Nanobody substitutions against Bacteroidota RimM

Target, the ribosome maturation factor RimM: MNIEECFYLGYTSKLHGKQGELIAKLDVDNPEKYKKLESVLIRVHKQDNVLIPFFITNTQVLNNGTIKLKIDDVDSVDSAKELIGKELYLPLTQLPKLTGNKFYYHEVVGYKVVDEIKGELGIIKEVLDYPTQAIIEITHPSKKEILIPITDQVIKNVNREEQLIEVLAPEGLIDLYLD

Starting binder, a 126-residue nanobody: QVQLVESGGGLVQAGGSLRLSCAASGRTSSIKSVGWFRQAPGKEREIVGAILFLNGETYYADSVRGRVTISRDYAQNTVYLQMNSLKPEDTAVYYCAAALTYYFRPSDEEDRYDYWGQGTQVTVSS

Modelled complex:
Amino acid sequence: MNIEECFYLGYTSKLHGKQGELIAKLDVDNPEKYKKLESVLIRVHKQDNVLIPFFITNTQVLNNGTIKLKIDDVDSVDSAKELIGKELYLPLTQLPKLTGNKFYYHEVVGYKVVDEIKGELGIIKEVLDYPTQAIIEITHPSKKEILIPITDQVIKNVNREEQLIEVLAPEGLIDLYLD
Amino acid sequence: QVQLVESGGGLVQAGGSLRLSCAASGRTSSIKSVGWFRQAPGKEREIVGAILFLNGETYYADSVRGRVTISRDYAQNTVYLQMNSLKPEDTAVYYCAAALTYYFRPSDEEDRYDYWGQGTQVTVSS
């Protein structure tokens, strides 16, 4: 799997015990989400953007954002030593899910946008992140682009099952882009 | 496969403002974050701040907190560093750097950044 498709989980810091266990330092918001981790991607060679999958047979979340890992087929001190100081990754699909009207910007690319007054606006092409305000760039069926601010007043609903965002755009804004 | 070019550097008086630009080209859709770094003469390169592309969060080093702002222009694939209340101590070569993986926290570790610009000189006169 390519590093572009992943998020950084942490790195292996040292050996634990005599049976090939490793201690990893996690660099994530909530380490407890990974207490039943079944696999991890390891950057075996630092010059590579290709990550190698490893299966995990046991995990134990410890204090201070650390985790003890038993990697399948890594059963000795010598074999575990080869995996010390390696970066750990997971696929972006395993990022913690956001709920309600919060979302990751990549999550909503390709979603349909429907305005409560103007109806269907089109498909999200990308999210534009300005310092004071993020903006949804929408490709309208007419091929014109509509820019809608991401605010609590504008974003009314995120329907992940239908891949749809409901908005109430500021008065006159949509007409500005379509005219 | 990603190229970064900084611009907007120059000479400015103390207390002034300057906006640096980091123009990205190539496979820009793979970029997950951009960090701004600087290197003063005789010093190690240090982080100034970073922006995470997935949720728009920004992070700033304590030495510049409150005086700098990082922003993006998606249409031009450009990341900006707005610097205000400049001091002679801000004199340095400024670099932008791009990471292809997502990190939950900003990193001052240079080896987490996959692509680097050439740098732009900022000189703050007293």

The site on RimM runs from the N-terminal Ile3 and Glu4 along a strand holding Cys6, Phe7 and Tyr8. It also takes in the Asp27 to Asp29 loop, a largely hydrophobic stretch from Tyr89 to Tyr105, and residues around Asp129. The nanobody meets it with all three CDRs and some framework. Numbering is sequential along each chain, not by an antibody scheme.

None of these binders has been made or tested; all structures and binding effects are predictions. Each trial starts from the best design so far, called the parent.

Trial 1. Aspartate in place of Ser30 in CDR1 makes predicted binding weaker. The serine lies against the target's Glu4 and hydrogen bonds to it. The variant cannot be placed reliably, but a carboxylate next to Glu4 would be expected to repel it.

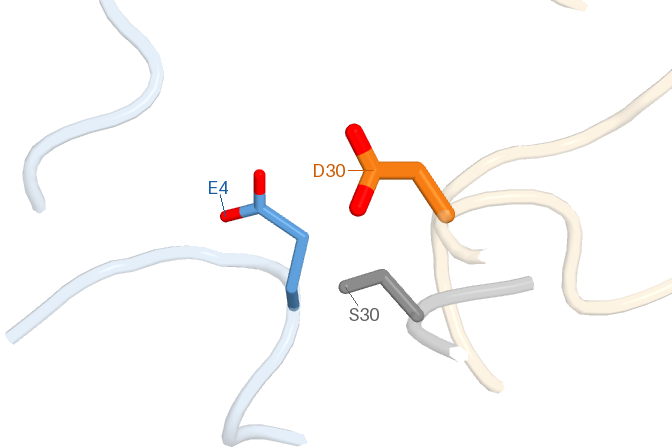
Aspartate in place of Ser30 near target Glu4, with the old side chain gray, the new one orange and target residues blue. Throughout, dashed lines are the polar contacts of just the one model drawn; only those that persist from model to model count as bonds in the text.

Trial 2. The variant with asparagine in place of Arg112 in CDR3 is a drop, modelled as binding worse. Arginine rests on the target's Tyr8 and forms a salt bridge with its Asp27. No trustworthy pose emerges, though a short, neutral side chain probably does neither job.

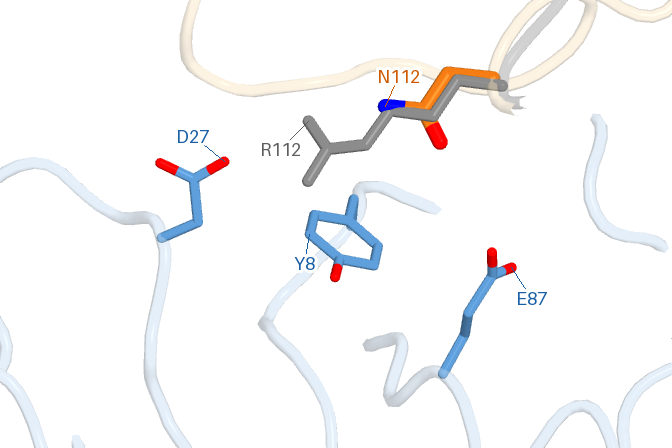
Asparagine in place of Arg112, overlaid on the earlier pose, with target Tyr8, Asp27 and Glu87.

Trial 3. With alanine in place of Tyr102 and glutamate in place of Arg112, the binder is expected to lose a great deal of affinity. Tyr102, in CDR3, pairs its backbone with the target's Cys6 and Tyr8 and packs against Phe7 and Leu95. Alanine removes the ring, while glutamate would face Asp27 with the same charge. Either could hurt, and the variant's placement is uncertain.

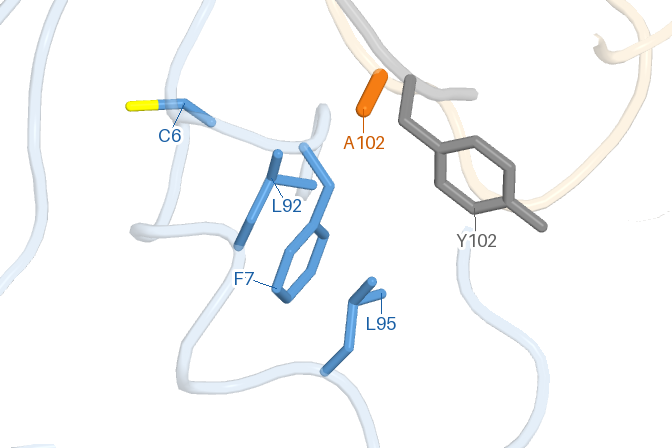
Alanine in place of Tyr102, overlaid on the earlier pose, with target Cys6, Phe7, Leu92 and Leu95.

Trial 4. The variant with valine in place of Tyr103 in CDR3 shows reduced predicted binding. The tyrosine lies against the target's Tyr8. There is no dependable model of the new complex, but valine may be too short to cover that ring.

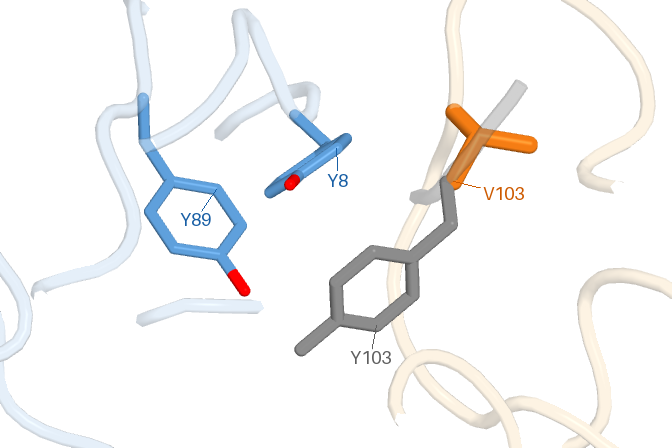
Valine in place of Tyr103, with target Tyr8 and Tyr89.

Trial 5. With valine in place of Asn55 in CDR2, the modelled complex shows improved binding. Asparagine offers a backbone hydrogen bond to the target's Tyr105. Valine keeps it and adds packing against the target's Tyr104, so the gain likely comes from putting a nonpolar group on an aromatic surface. This variant becomes the parent.

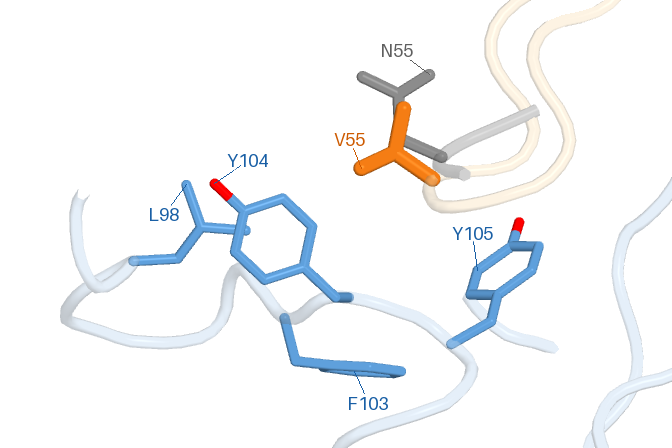
Valine in place of Asn55, with target Leu98, Phe103, Tyr104 and Tyr105.

Trial 6. Asparagine in place of Phe104 in CDR3 makes computed binding weaker. The ring touches the target's Phe7, Val28, Asp29, Leu95 and Pro96. The variant finds no clear binding position. Perhaps the short, neutral amide gives up that packing without offering enough in return.

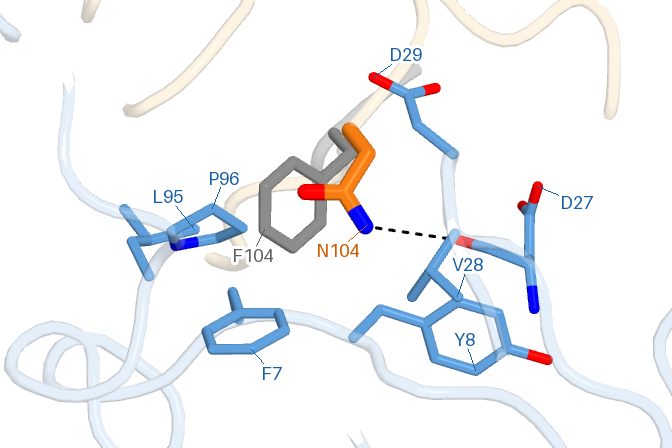
Asparagine in place of Phe104, with target Phe7, Val28, Asp29, Leu95 and Pro96.

Trial 7. The variant with tryptophan in place of Leu54 and leucine in place of Asp111 is a drop, predicted to bind far worse. Leu54, in CDR2, makes a backbone-to-backbone hydrogen bond with the target's Tyr105 and touches His106. Asp111, in CDR3, has a salt bridge to the target's Lys46 in this parent. Tryptophan may crowd the backbone pairing and leucine cannot form the bridge, but the pose is unresolved and the two effects cannot be separated.

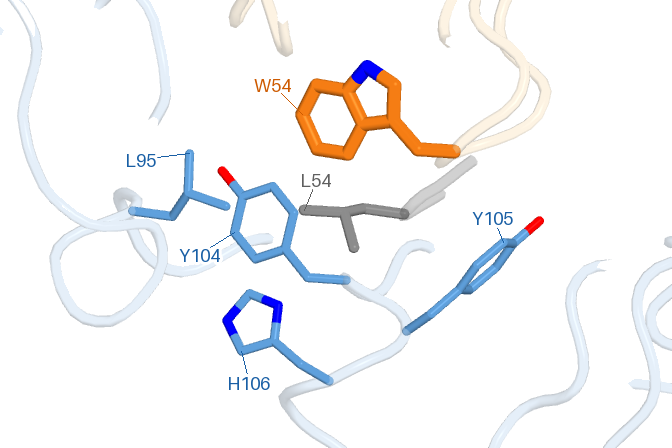
Tryptophan in place of Leu54, with target Leu95, Tyr104, Tyr105 and His106.

Trial 8. With phenylalanine in place of Arg112, the binder is expected to lose much of its affinity. A ring might in principle stack on the target's Tyr8, but it has no charge for Asp27, and no convincing pose results. Together with trial 2, this suggests the position needs arginine's reach and positive charge.

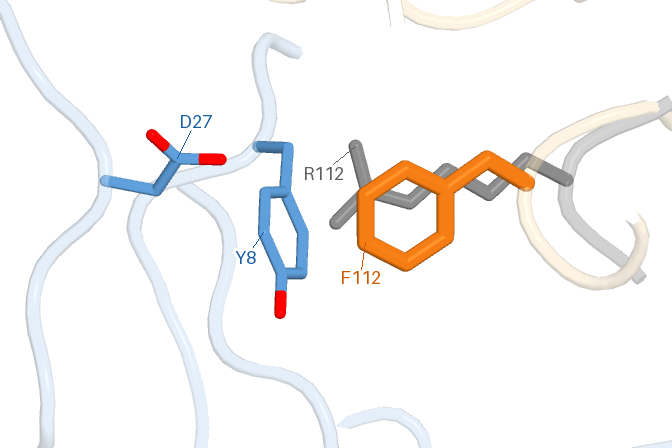
Phenylalanine in place of Arg112, with target Tyr8 and Asp27.

Trial 9. The variant with arginine in place of Ser30 and phenylalanine in place of Leu54 shows sharply reduced predicted binding. Arginine looks like a natural partner for the target's Glu4, yet the complex cannot be modelled with any certainty. As in trial 7, an aromatic at 54 may disturb the backbone bond to the target's Tyr105, although neither trial tests that alone.

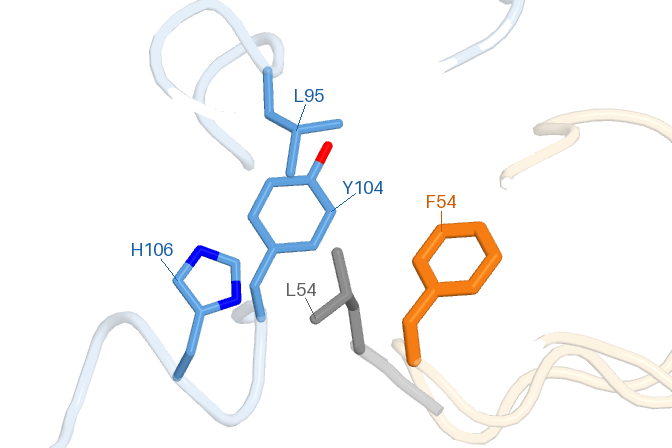
Phenylalanine in place of Leu54, with target Leu95, Tyr104 and His106.

Trial 10. With methionine in place of Thr101 and tyrosine in place of Phe104, the modelled complex shows badly impaired binding. In this parent, Thr101 of CDR3 hydrogen bonds to the backbone of the target's Ile3 and nestles among Ile3, Phe7, Tyr8 and Tyr89. Methionine is longer and lacks the hydroxyl, while tyrosine adds one to an already well-surrounded ring. Either may fit poorly; the variant has no reliable placement to show which.

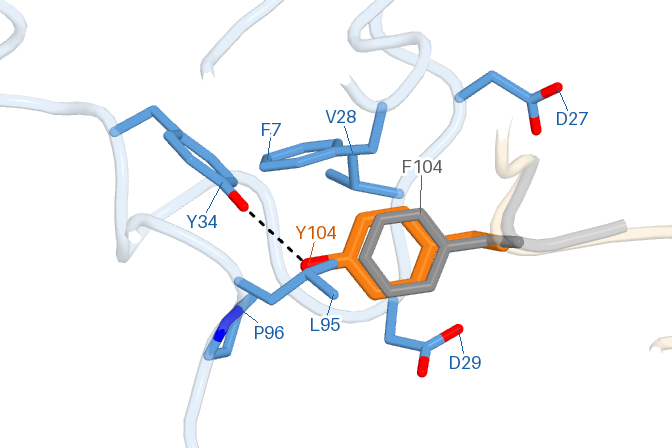
Tyrosine in place of Phe104, with target Phe7, Val28, Asp29, Tyr34, Leu95 and Pro96.

Trial 11. Asparagine in place of Val55, together with glycine in place of Phe104, makes predicted binding much weaker. The first substitution undoes trial 5, presumably giving up the contact with the target's Tyr104. The second removes a whole side chain and may loosen CDR3. How the variant would sit is unclear.

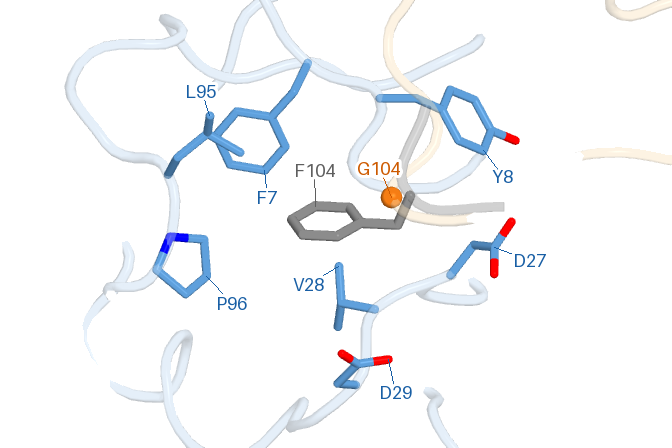
Glycine in place of Phe104, with target Phe7, Val28, Asp29, Leu95 and Pro96.

Trial 12. The variant with alanine in place of Leu54 and tyrosine in place of Leu100 is a drop, computed to bind worse. Alanine keeps the backbone bond to the target's Tyr105 but no longer reaches His106. Tyr100, in CDR3, lies against the target's Glu4 just as leucine does, and the binder's Tyr102 picks up the target's Leu92. The lost packing at 54 may be the cost, but these modest changes do not settle it.

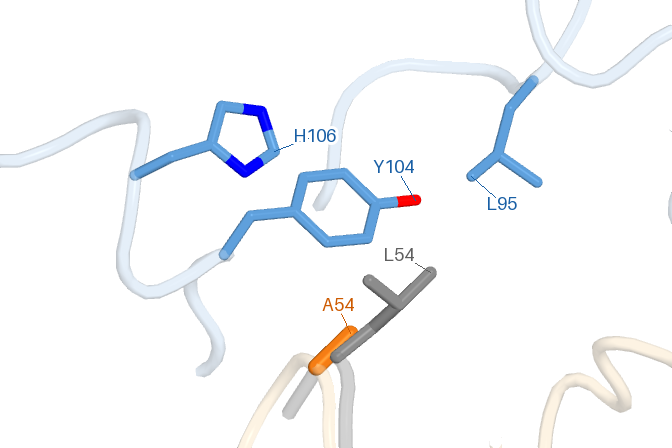
Alanine in place of Leu54, with target Leu95, Tyr104 and His106.

Trial 13. With tyrosine in place of Thr101, the binder is expected to lose affinity heavily. No credible pose is available to inspect. The likely problem is size, since the space bounded by the target's Ile3, Phe7, Tyr8 and Tyr89 holds a compact threonine and may have no room for a ring.

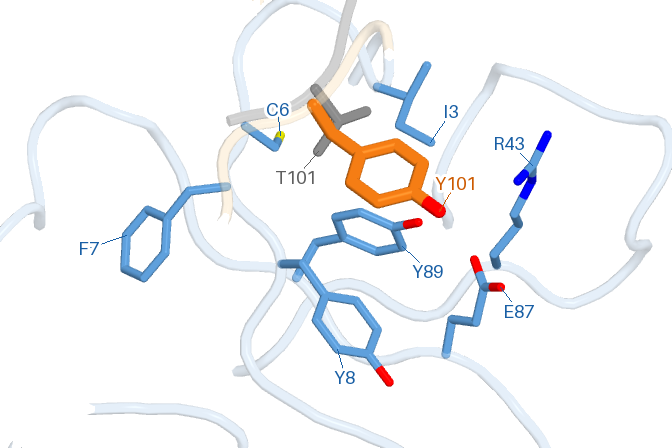
Tyrosine in place of Thr101, with target Ile3, Phe7, Tyr8 and Tyr89.

Trial 14. The variant with glutamate in place of Asp111 and isoleucine in place of Arg112 shows greatly reduced predicted binding. Glutamate retains the charge that pairs with the target's Lys46, whereas isoleucine cannot bridge to Asp27. The docking is uncertain. Earlier trials make position 112 the stronger suspect, without clearing 111.

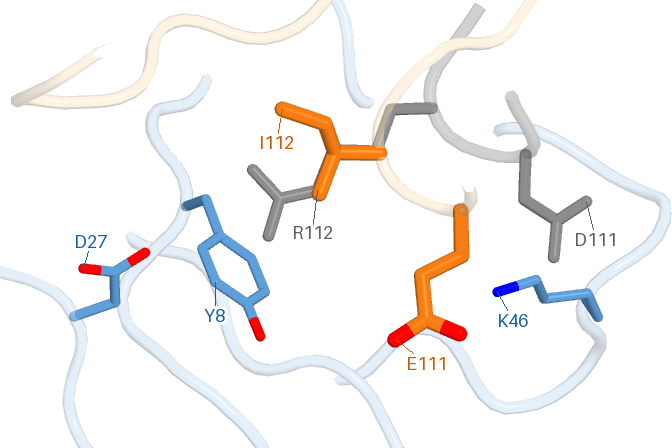
Isoleucine in place of Arg112 and glutamate in place of Asp111, with target Tyr8, Asp27 and Lys46.

Trial 15. With isoleucine in place of Thr101 and glutamate in place of Phe104, the modelled complex shows greatly improved binding. Isoleucine, beta-branched like threonine, keeps the target's Ile3 and Tyr89 but gives up Phe7, Tyr8 and the hydrogen bond. Glutamate leaves the target's Phe7, Leu95 and Pro96, stays against Val28 and Asp29, and hydrogen bonds to the Asp29 backbone despite the nearby like charge.

Elsewhere, the binder's Tyr102 gains packing on the target's Leu92 but loses its backbone bond to Cys6. Its Arg105 gains packing on Val28, and its Ser30 stops packing on Glu4. These trades do not readily explain so large a gain, and neither substitution can be credited alone. Both are carried into the new parent.

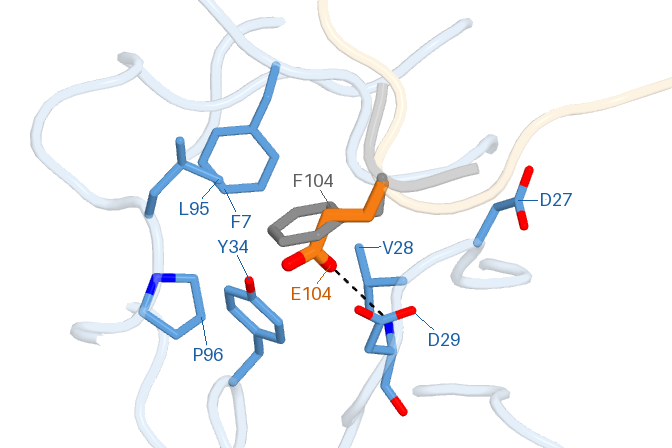
Glutamate in place of Phe104, with target Phe7, Val28, Asp29, Tyr34, Leu95 and Pro96.

Trial 16. Proline in place of Val55 makes predicted binding weaker. Valine packs on the target's Tyr104, while proline holds no consistent contact. The binder's Leu54 also loses its backbone bond to the target's Tyr105, and Ile101 comes off Tyr89. Proline's rigid backbone probably reshapes this part of CDR2.

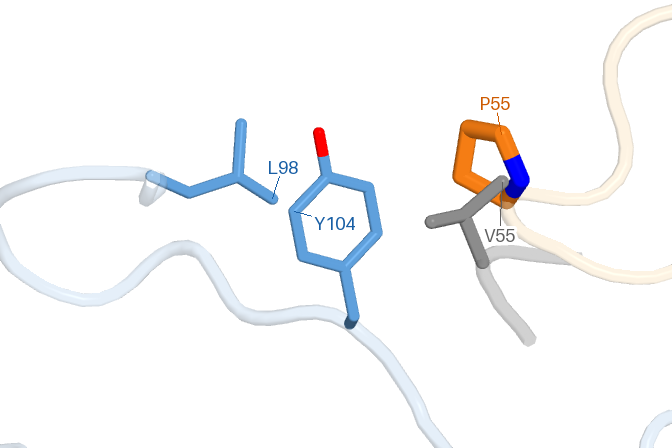
Proline in place of Val55, with target Leu98 and Tyr104.

Trial 17. The variant with leucine in place of Arg27 and tyrosine in place of Arg105 is a drop, modelled as binding far worse. Arg27, in CDR1, has a salt bridge to the target's Glu4, and leucine makes no lasting contact. Arg105, in CDR3, bridges to the target's Asp27, hydrogen bonds to the Val28 backbone and packs on Val28 and Asp29; tyrosine keeps only the Asp29 packing. The binder's Glu104 also swaps its bond to Asp29 for one to the target's Tyr34. Removing two salt bridges is the likely cause.

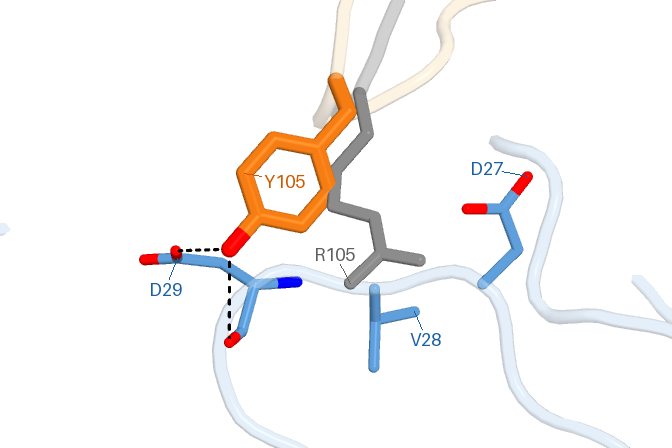
Tyrosine in place of Arg105, with target Asp27, Val28 and Asp29.

Trial 18. With tryptophan in place of Arg105, the binder is expected to lose a large part of its affinity. Tryptophan preserves the hydrogen bond to the target's Val28 backbone and the packing on Val28 and Asp29, but not the salt bridge to Asp27. The binder's Glu104 gains a bond to the target's Tyr34 and stops packing on Asp29. With most of arginine's contacts reproduced, the missing positive charge is the best explanation.

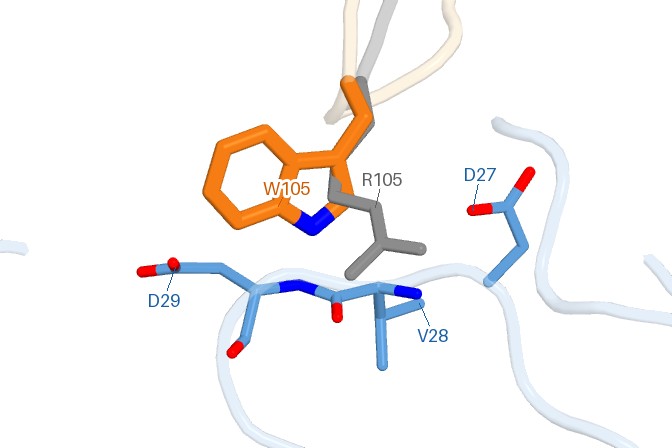
Tryptophan in place of Arg105, with target Asp27, Val28 and Asp29.

The best design overall comes from trial 15 and carries Val55, Ile101 and Glu104. It is predicted to bind far better than the starting nanobody, with moderate confidence in the modelled interface.

Final binder: QVQLVESGGGLVQAGGSLRLSCAASGRTSSIKSVGWFRQAPGKEREIVGAILFLVGETYYADSVRGRVTISRDYAQNTVYLQMNSLKPEDTAVYYCAAALIYYERPSDEEDRYDYWGQGTQVTVSS

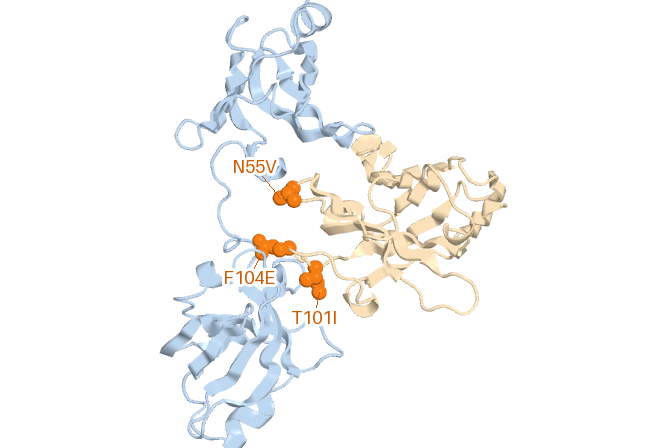
The final complex, with the target pale blue, the binder pale orange and side chains that differ from the start as orange spheres.

For this target, the predictions most clearly favor arginines at binder positions 105 and 112, both paired with the target's Asp27. Aromatic replacements fare badly at each. Around the target's Glu4, they favor keeping Arg27 and avoiding an acid at 30, although Arg27 is only changed as part of a pair.

Along the target's N-terminal strand, the predictions favor keeping Tyr103 on Tyr8, and Tyr102 stays paired with the Tyr8 backbone in the best design. Position 101 appears to suit a compact, branched side chain rather than a ring. Position 104 need not be aromatic: glutamate is favored when it comes with Ile101, while asparagine alone is not.

In CDR2, the predictions favor valine at 55 against the target's Tyr104, rather than asparagine or proline, and more tentatively leucine at 54, whose backbone bonds to the target's Tyr105. The binder's Lys32 near Glu4 and its framework residues Ser71, Arg72 and Tyr74 along the target's Val127 to Pro131 complete the modelled interface, but their preferences are untested.